User: The target is a bacterial metal-sensing transcriptional repressor.

Target sequence: MRGYYEDKDEVLSRLRRIEGQTRGLQRMVENDEYCIDILTQITAASNALKKVAVSLLDDHIRHCVVEQTEKDKDMVREATAAIGRLIKA

Starting minibinder: SKLTPEERRKKNYYLLTLLLTIVQVVLESPPGESIEKKKEFFVKLAEKRLNKKGLKAFKKEKKRHEKIAEKAFKELNAGEDFDAEEYVKALQ

A model of the two together, with the target as the first chain:
């Protein structure tokens, strides 16, 4: 299953960017910035994490669904449930 | 009906790929974007993600897939949450 390392590096790069967003949030709190501005940045970080989660599931589907024939019905159900929880969070 | 294991895997790949595609549209569309632009984005992403056989199947039923996606986008515009289980059920 080729491409795992390329997808991994891209995911890690996005997570590092999100880490930077949370460090920025720390500075905003330390500087007593306006609460609504902080909430806006929290929402941005949360949405960035949700996009990473979609990318991980996309990669999982492309590389692992073929190998799990005995669990094919459970796989769709599990992924659908996980996405449902992710969107509502 | 009874699908072979290979046919089941292809169907599962197809269903899950379309589910992730519509979720990406839900997460990445600008606030207030029109349903027509969301449908266009959905089709573009679906065609980019699907493998050769999936793309052929998608293009053959493109209007049906657009209609199902449109229903989900209309519900979102009305203030309802995206319902992943309902979407997957409609695809089947």
């Amino acid at each position: 299953m080729r491409g795992y390392y390329e997808d991994k590096d891209e995911v890690l790069s996005r997570l590092r960017r999100i880490e930077g967003q949370t460090r920025g949030l720390q500075r905003m709190v330390e500087n007593d910035e306006y609460c609504i501005d902080i909430l806006t940045q929290i929402t941005a970080a949360s949405n960035a994490l949700k996009k990473v989660a979609v990318s991980l599931l996309d990669d999982h589907i492309r590389h692992c669904v073929v190998e799990q024939t005995e669990k094919d019905k459970d796989m769709v159900r599990e992924a659908t449930a996980a996405i449902g929880r992710l969107i509502k969070a | 009906s009874k699908l072979t294991p290979e046919e089941r895997r292809k169907k599962n790949y197809y269903l899950l790929t379309l589910l992730l595609t519509i979720v990406q549209v839900v997460l990445e569309s600008p606030p207030g974007e029109s349903i027509e632009k969301k449908k266009e984005f959905f089709v573009k992403l679906a065609e980019k993600r699907l493998n050769k056989k999936g793309l052929k199947a998608f293009k053959k039923e493109k209007k049906r897939h657009e209609k199902i996606a449109e229903k989900a986008f209309k519900e979102l515009n009305a203030g309802e949450d995206f319902d992943a289980e309902e979407y997957v059920k409609a695809l089947q």

Every structure and every effect on binding discussed here is computed, not measured.

What happens to binding when the binder carries lysine in place of Arg8, arginine in place of Leu16 and leucine in place of Ala84? In helix 1, Arg8 touches target Asp72, and Leu16 meets target Ile61, Met75 and Val76. Ala84, in helix 4, grazes target Thr80, Ile83 and Gly84.

Expert: Predicted binding stays about level, so the starting design remains the incumbent. The binder adopts a different pose, with salt bridges from Lys8 to target Glu67 and from Arg16 to target Asp58, while Leu84 rests against target Val76, Ala79 and Ile83. Arg16 also lies near target Arg62, and that repulsion may offset the gains.

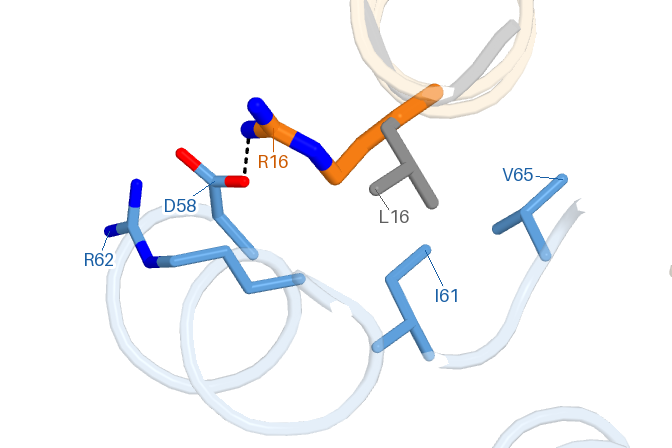
Arginine in place of Leu16 near target Asp58, Ile61, Arg62 and Val65, with the old binder laid onto the new pose (old side chain gray, new orange, target blue). Throughout, dashed lines are the polar contacts of just the one model drawn; the text goes by what most predictions agree on, which may be fewer bonds.

User: Binder Leu20, in helix 1, touches target Leu57, Asp58, Ile61 and Ile83. Is a candidate with valine in its place better, worse or the same?

Expert: About the same in the prediction, and the incumbent stays. The shorter valine reaches only target Asp58, and binder Val23 loses target Ile87. The contacts do not explain why this costs so little.

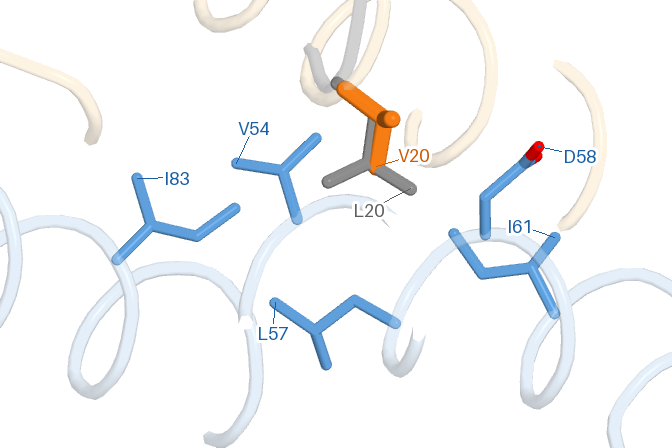
Valine in place of Leu20, beside target Val54, Leu57, Asp58, Ile61 and Ile83.

User: Comment on glutamine in place of Lys10 with isoleucine in place of Leu27, both in helix 1. Lys10 has no steady partner, while Leu27 touches target Lys50 and Ile87.

Expert: The pair is predicted to favour binding, and this candidate becomes the incumbent. Ile27 keeps target Lys50 and trades Ile87 for Leu86. Binder Leu20 and Gln24 gain target Val54, and binder Val26 gains target Ile87. Isoleucine's branching may seat the helix better on this hydrophobic surface, though a contribution from Gln10, which makes no steady contact, cannot be excluded.

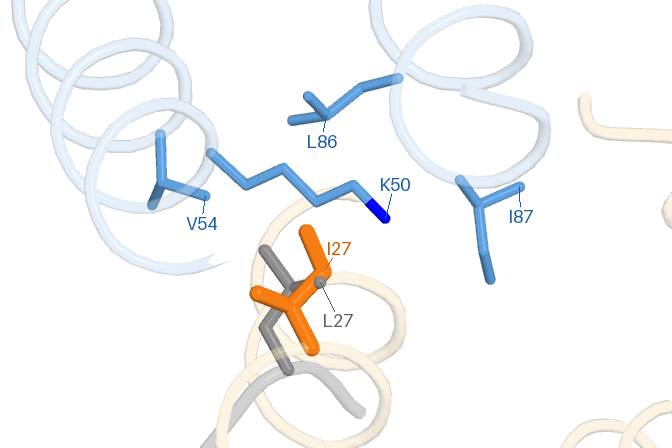
Isoleucine in place of Leu27, with target Lys50, Val54, Leu86 and Ile87.

User: What happens with threonine in place of Leu19, a helix 1 residue lying against target Thr80 and Ile83?

Expert: Binding is expected to stay level, and the mutation is not kept. Thr19 only brushes target Ile83, while binder Phe82 and Val88 lose target Gly84 and Thr80, respectively. These contacts appear dispensable here.

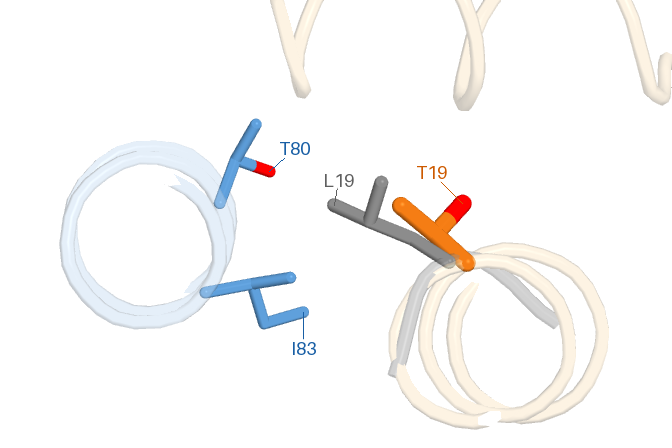
Threonine in place of Leu19, beside target Thr80 and Ile83.

User: How does asparagine in place of Leu19 with methionine in place of Leu20 compare with the incumbent? Leu19 touches target Thr80 and Ile83, and Leu20 spans target Val54, Leu57, Asp58, Ile61 and Ile83.

Expert: Far worse, as modelled. No reliable pose emerges, so there are no new contacts to describe. A polar amide beside a more flexible side chain may disrupt the helix's hydrophobic face, but neither mutation can be blamed alone.

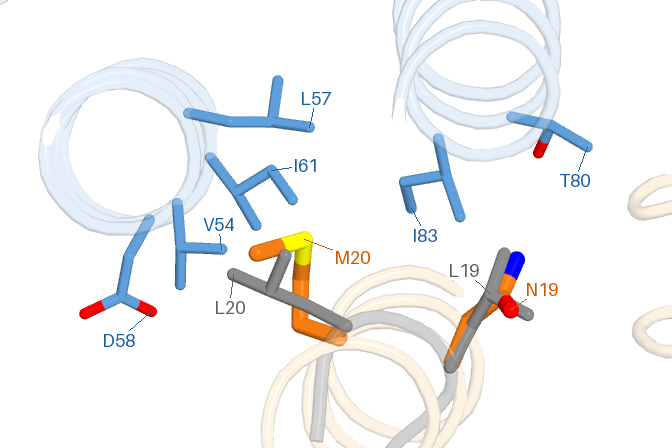
Asparagine in place of Leu19 and methionine in place of Leu20, near target Val54, Leu57, Ile61, Thr80 and Ile83.

User: Does isoleucine in place of Leu20, with leucine in place of Ile27, favour or disfavour binding? Leu20 covers that same patch, and Ile27 touches target Lys50 and Leu86.

Expert: It disfavours predicted binding, so both are dropped. Ile20 reaches only target Leu57 and Ile61, and Leu27 swaps target Leu86 for Ile87. Binder Gln24 and Val26 lose their recently gained contacts. Either the altered branching at position 20 or the reversal at 27 could be responsible.

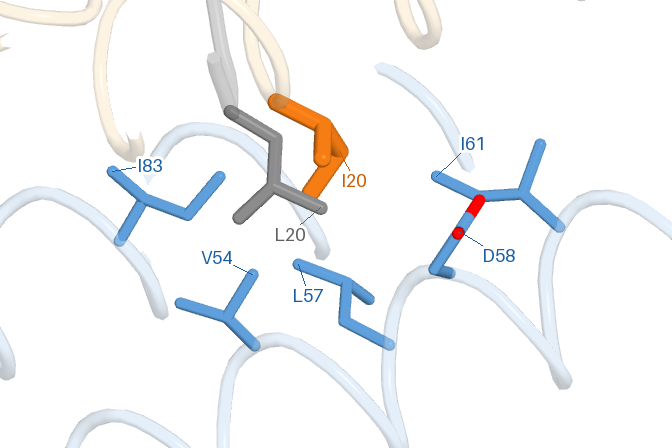
Isoleucine in place of Leu20, among target Val54, Leu57, Asp58, Ile61 and Ile83.

User: Binder Val26, in helix 1, touches target Ile87. What happens with leucine in its place?

Expert: Computed binding stays about level, and valine remains. Leucine meets the same target residue, so its extra carbon seems to add nothing useful.

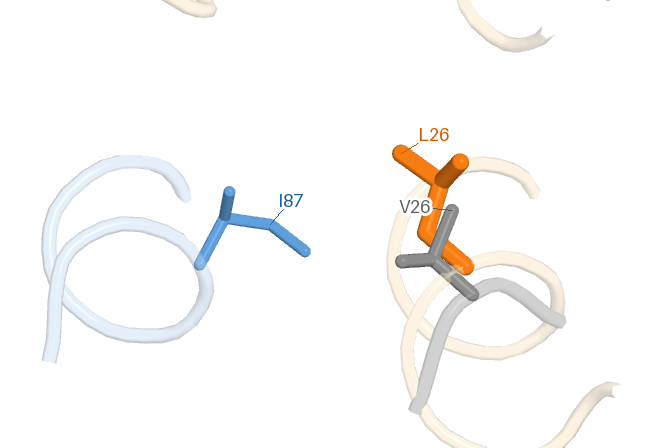
Leucine in place of Val26, next to target Ile87.

User: Is lysine in place of Leu19 with tyrosine in place of Gln24 better, worse or the same? Leu19 contacts target Thr80 and Ile83, and Gln24, further along helix 1, contacts target Val54.

Expert: Far worse by prediction, with no dependable placement of the binder. Burying a charge near target Ile83 could be costly, and tyrosine could crowd target Val54, but the two effects cannot be separated.

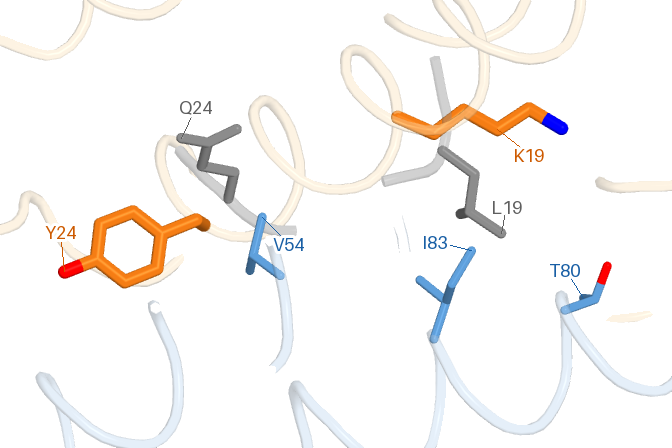
Lysine in place of Leu19 and tyrosine in place of Gln24, laid onto the earlier design's pose beside target Val54, Thr80 and Ile83.

User: Comment on isoleucine in place of Leu16, arginine in place of Glu28 and tyrosine in place of Arg49. Leu16 touches target Ile61, Val65, Val76, Ala79 and Thr80. Glu28, in helix 1, meets target Lys51, and Arg49, in helix 2, forms a salt bridge with target Asp58.

Expert: Together they strongly disfavour modelled binding, and the pose becomes uncertain. Each is a plausible cause: isoleucine reshapes a central side chain, arginine puts a positive charge near target Lys51, and tyrosine cannot form the salt bridge.

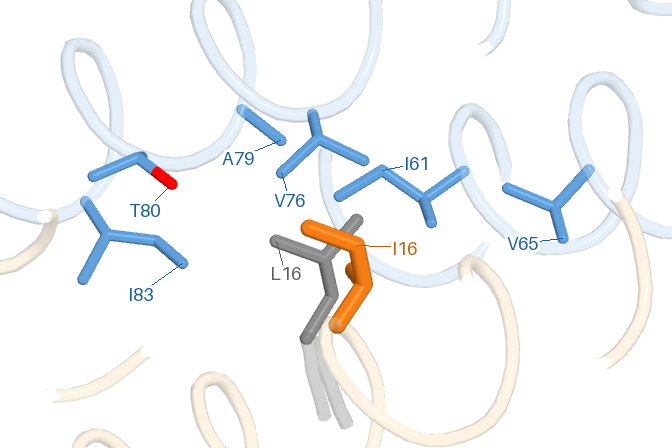
Isoleucine in place of Leu16, with target Ile61, Val65, Val76, Ala79, Thr80 and Ile83.

User: What happens with phenylalanine in place of both Val23 and Gln24, plus isoleucine in place of Val26? In helix 1, Val23 touches target Ile83, Leu86 and Ile87, Gln24 touches target Val54, and Val26 touches target Ile87.

Expert: Binding is predicted to deteriorate, so the incumbent stands. Phe23 keeps valine's partners and adds target Val54, but Phe24 only skims target Lys51, and Ile26 has no steady contact. Binder Glu28 gains a salt bridge to target Lys51, while binder Ile27 and Leu76 lose target Leu86 and Ile87, respectively. The rings may wedge neighbouring side chains away from the target.

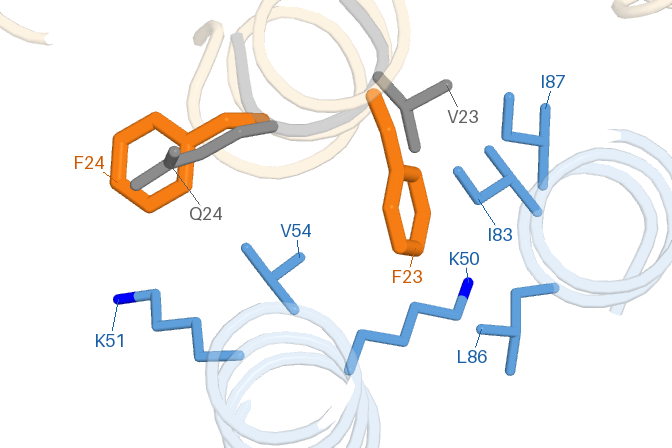
Phenylalanine in place of Val23 and Gln24, near target Lys51, Val54, Ile83, Leu86 and Ile87.

User: How does alanine in place of Val23, which sits against target Ile83, Leu86 and Ile87, compare with the incumbent?

Expert: Better, according to the prediction, and it becomes the incumbent. Ala23 touches only target Ile87, and binder Val26, Phe82 and Val88 give up some contact. However, binder Tyr13 now reaches target Ile61, and binder Asp81 forms a salt bridge with target Lys88. A small side chain may let the whole binder settle more favourably.

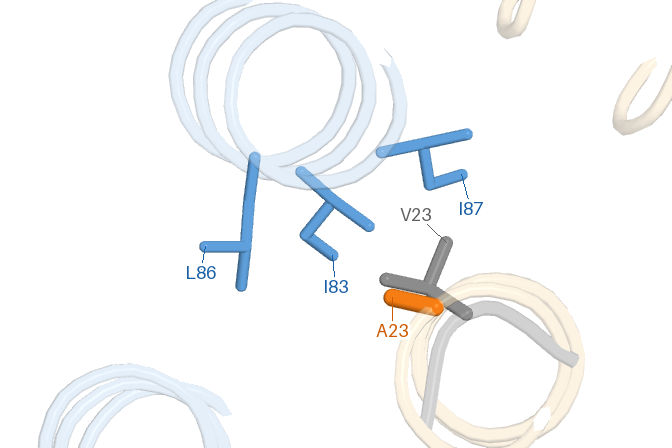
Alanine in place of Val23, facing target Ile83, Leu86 and Ile87.

User: Comment on isoleucine in place of Arg9, phenylalanine in place of Leu20 and lysine in place of Phe82. Arg9, in helix 1, hydrogen-bonds to the backbone of target Val66 and touches target Gln68. Leu20 fills the patch around target Leu57, and Phe82, in a loop, touches target Ile87.

Expert: The combination is computed to disfavour binding strongly. Ile9 retains only target Gln68, Phe20 keeps leucine's partners, and Lys82 trades target Ile87 for a glancing contact with target Lys88. Binder Leu16 also loses target Thr80. Crowding at position 20 or the lost hydrophobic loop contact may be responsible.

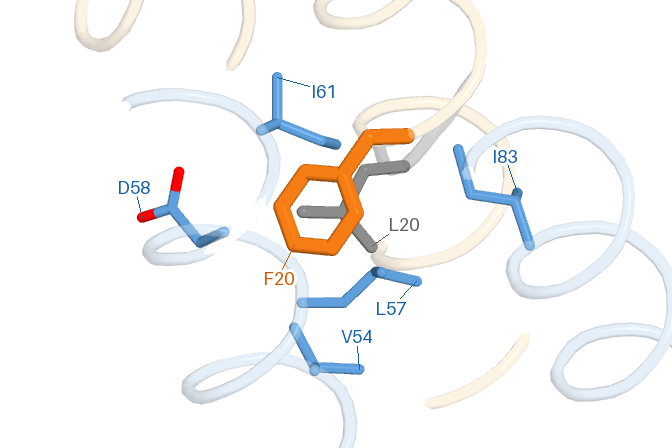
Phenylalanine in place of Leu20, among target Val54, Leu57, Asp58, Ile61 and Ile83.

User: What happens with leucine in place of Tyr14, a helix 1 residue without a lasting target contact?

Expert: Predicted binding holds level, so the incumbent is unchanged. Leu14 also stays off the target. Target Thr80 gains binder Val88 and loses binder Leu16, possibly an even trade.

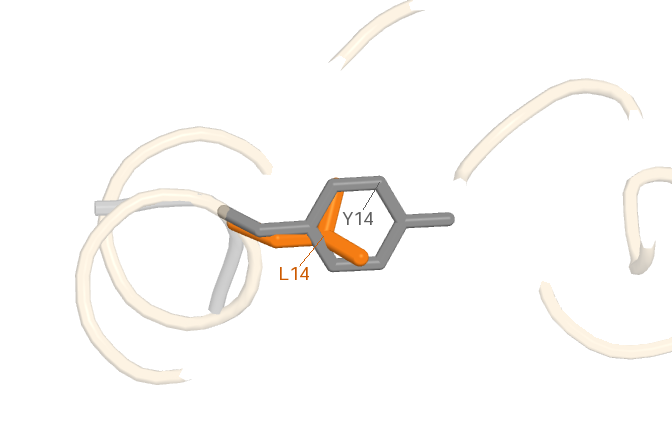
Leucine in place of Tyr14, with no target residue close enough to draw.

User: Is alanine in place of Arg9 better, worse or the same? The arginine touches target Val66 and Gln68, hydrogen-bonding to the former's backbone.

Expert: About the same, as modelled, and arginine stays. Ala9 still touches target Val66 but lacks the hydrogen bond, which suggests that this bond contributes little.

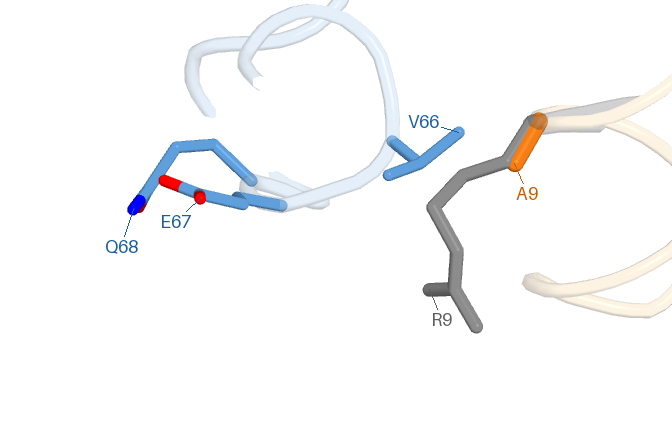
Alanine in place of Arg9, beside target Val66, Glu67 and Gln68.

User: Does leucine in place of Asn12, with valine in place of Phe82, favour or disfavour binding? Asn12, in helix 1, touches target Val76, and Phe82 touches target Ile87.

Expert: It is expected to disfavour binding, and neither mutation is kept. Leu12 still meets target Val76, but Val82 hardly reaches target Ile87 and Lys88. Losing the ring is a plausible cause, though the change at position 12 may also matter.

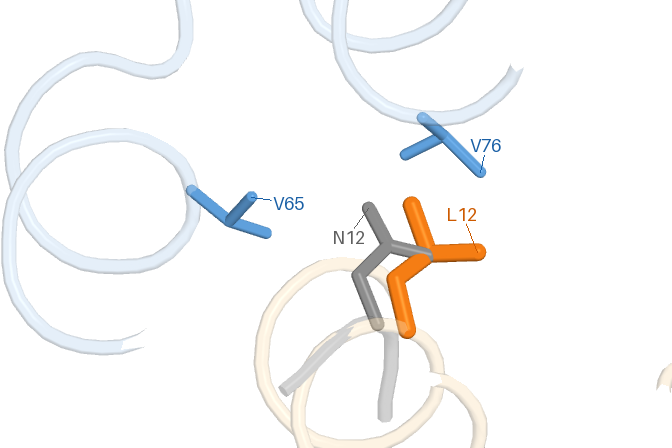
Leucine in place of Asn12, near target Val65 and Val76.

User: What happens with phenylalanine in place of Leu16, which nestles among target Ile61, Val65, Val76, Ala79 and Thr80?

Expert: Predicted binding deteriorates sharply, so leucine stays. Phe16 loses target Val65 and Thr80, binder Tyr13 leaves target Ile61, and the salt bridge from binder Asp81 to target Lys88 disappears. The rigid ring probably fits this hollow poorly and shifts the binder.

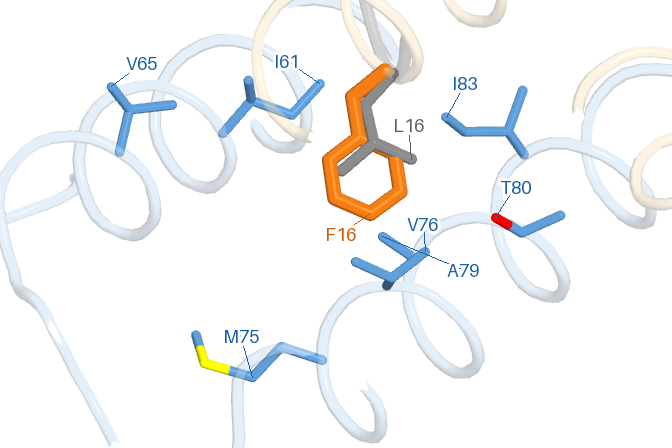
Phenylalanine in place of Leu16, among target Ile61, Val65, Met75, Val76, Ala79 and Thr80.

User: How does a candidate with arginine in place of Lys11, leucine in place of Tyr14 and glycine in place of Leu15 compare? None of these helix 1 residues steadily touches the target.

Expert: Better in the prediction, and all three mutations are carried forward. The new residues also lack steady contacts, although binder Val88 regains target Thr80. Leu14 alone restores that contact without benefit, so the contacts do not explain the improvement.

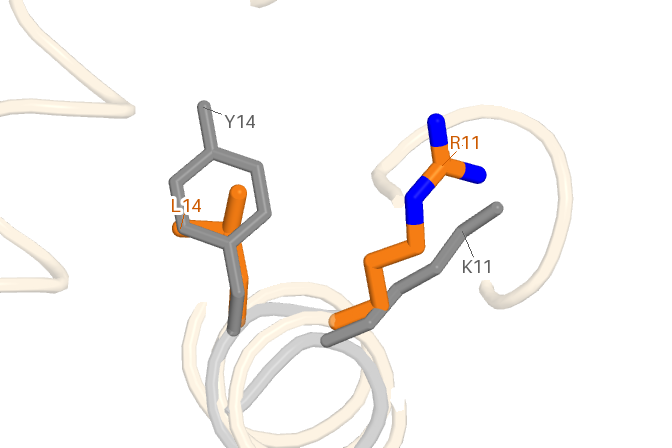
Arginine in place of Lys11 and leucine in place of Tyr14, with no target residue close enough to draw.

User: Which design is best overall?

Expert: The one carrying Gln10, Arg11, Leu14, Gly15, Ala23 and Ile27. Its interface is modelled with confidence, and it is predicted to bind far better than the start.

Its sequence: SKLTPEERRQRNYLGLTLLLTIAQVVIESPPGESIEKKKEFFVKLAEKRLNKKGLKAFKKEKKRHEKIAEKAFKELNAGEDFDAEEYVKALQ

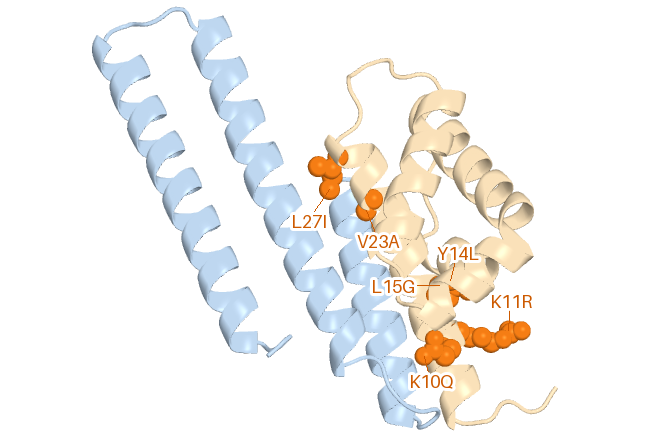
The whole final complex, with the target pale blue, the binder pale orange and side chains that differ from the start as orange spheres.

User: What does this target want from a binder?

Expert: The predictions favour a helix that lays modestly sized aliphatic side chains along the target's hydrophobic helical surface. Binder Leu16 sits between target Ile61 and Val76, and binder Leu20 reaches from target Val54 to Ile83. Alanine is preferred to valine at position 23, and isoleucine appears to suit position 27, by target Lys50 and Leu86. Valine at 20 and threonine at 19 are each tolerated, so more contact does not always mean better predicted binding.

Around that core, the favoured design places binder Leu76 and Phe82 against target Ile87, and pairs binder Arg49 with target Asp58 and binder Asp81 with target Lys88.

The clearest thing to avoid is phenylalanine at binder position 16. Aromatic rings at 20, 23 and 24, asparagine or lysine at 19, and replacing Arg49 or Phe82 also accompany poorer predictions, though each is seen only alongside other mutations.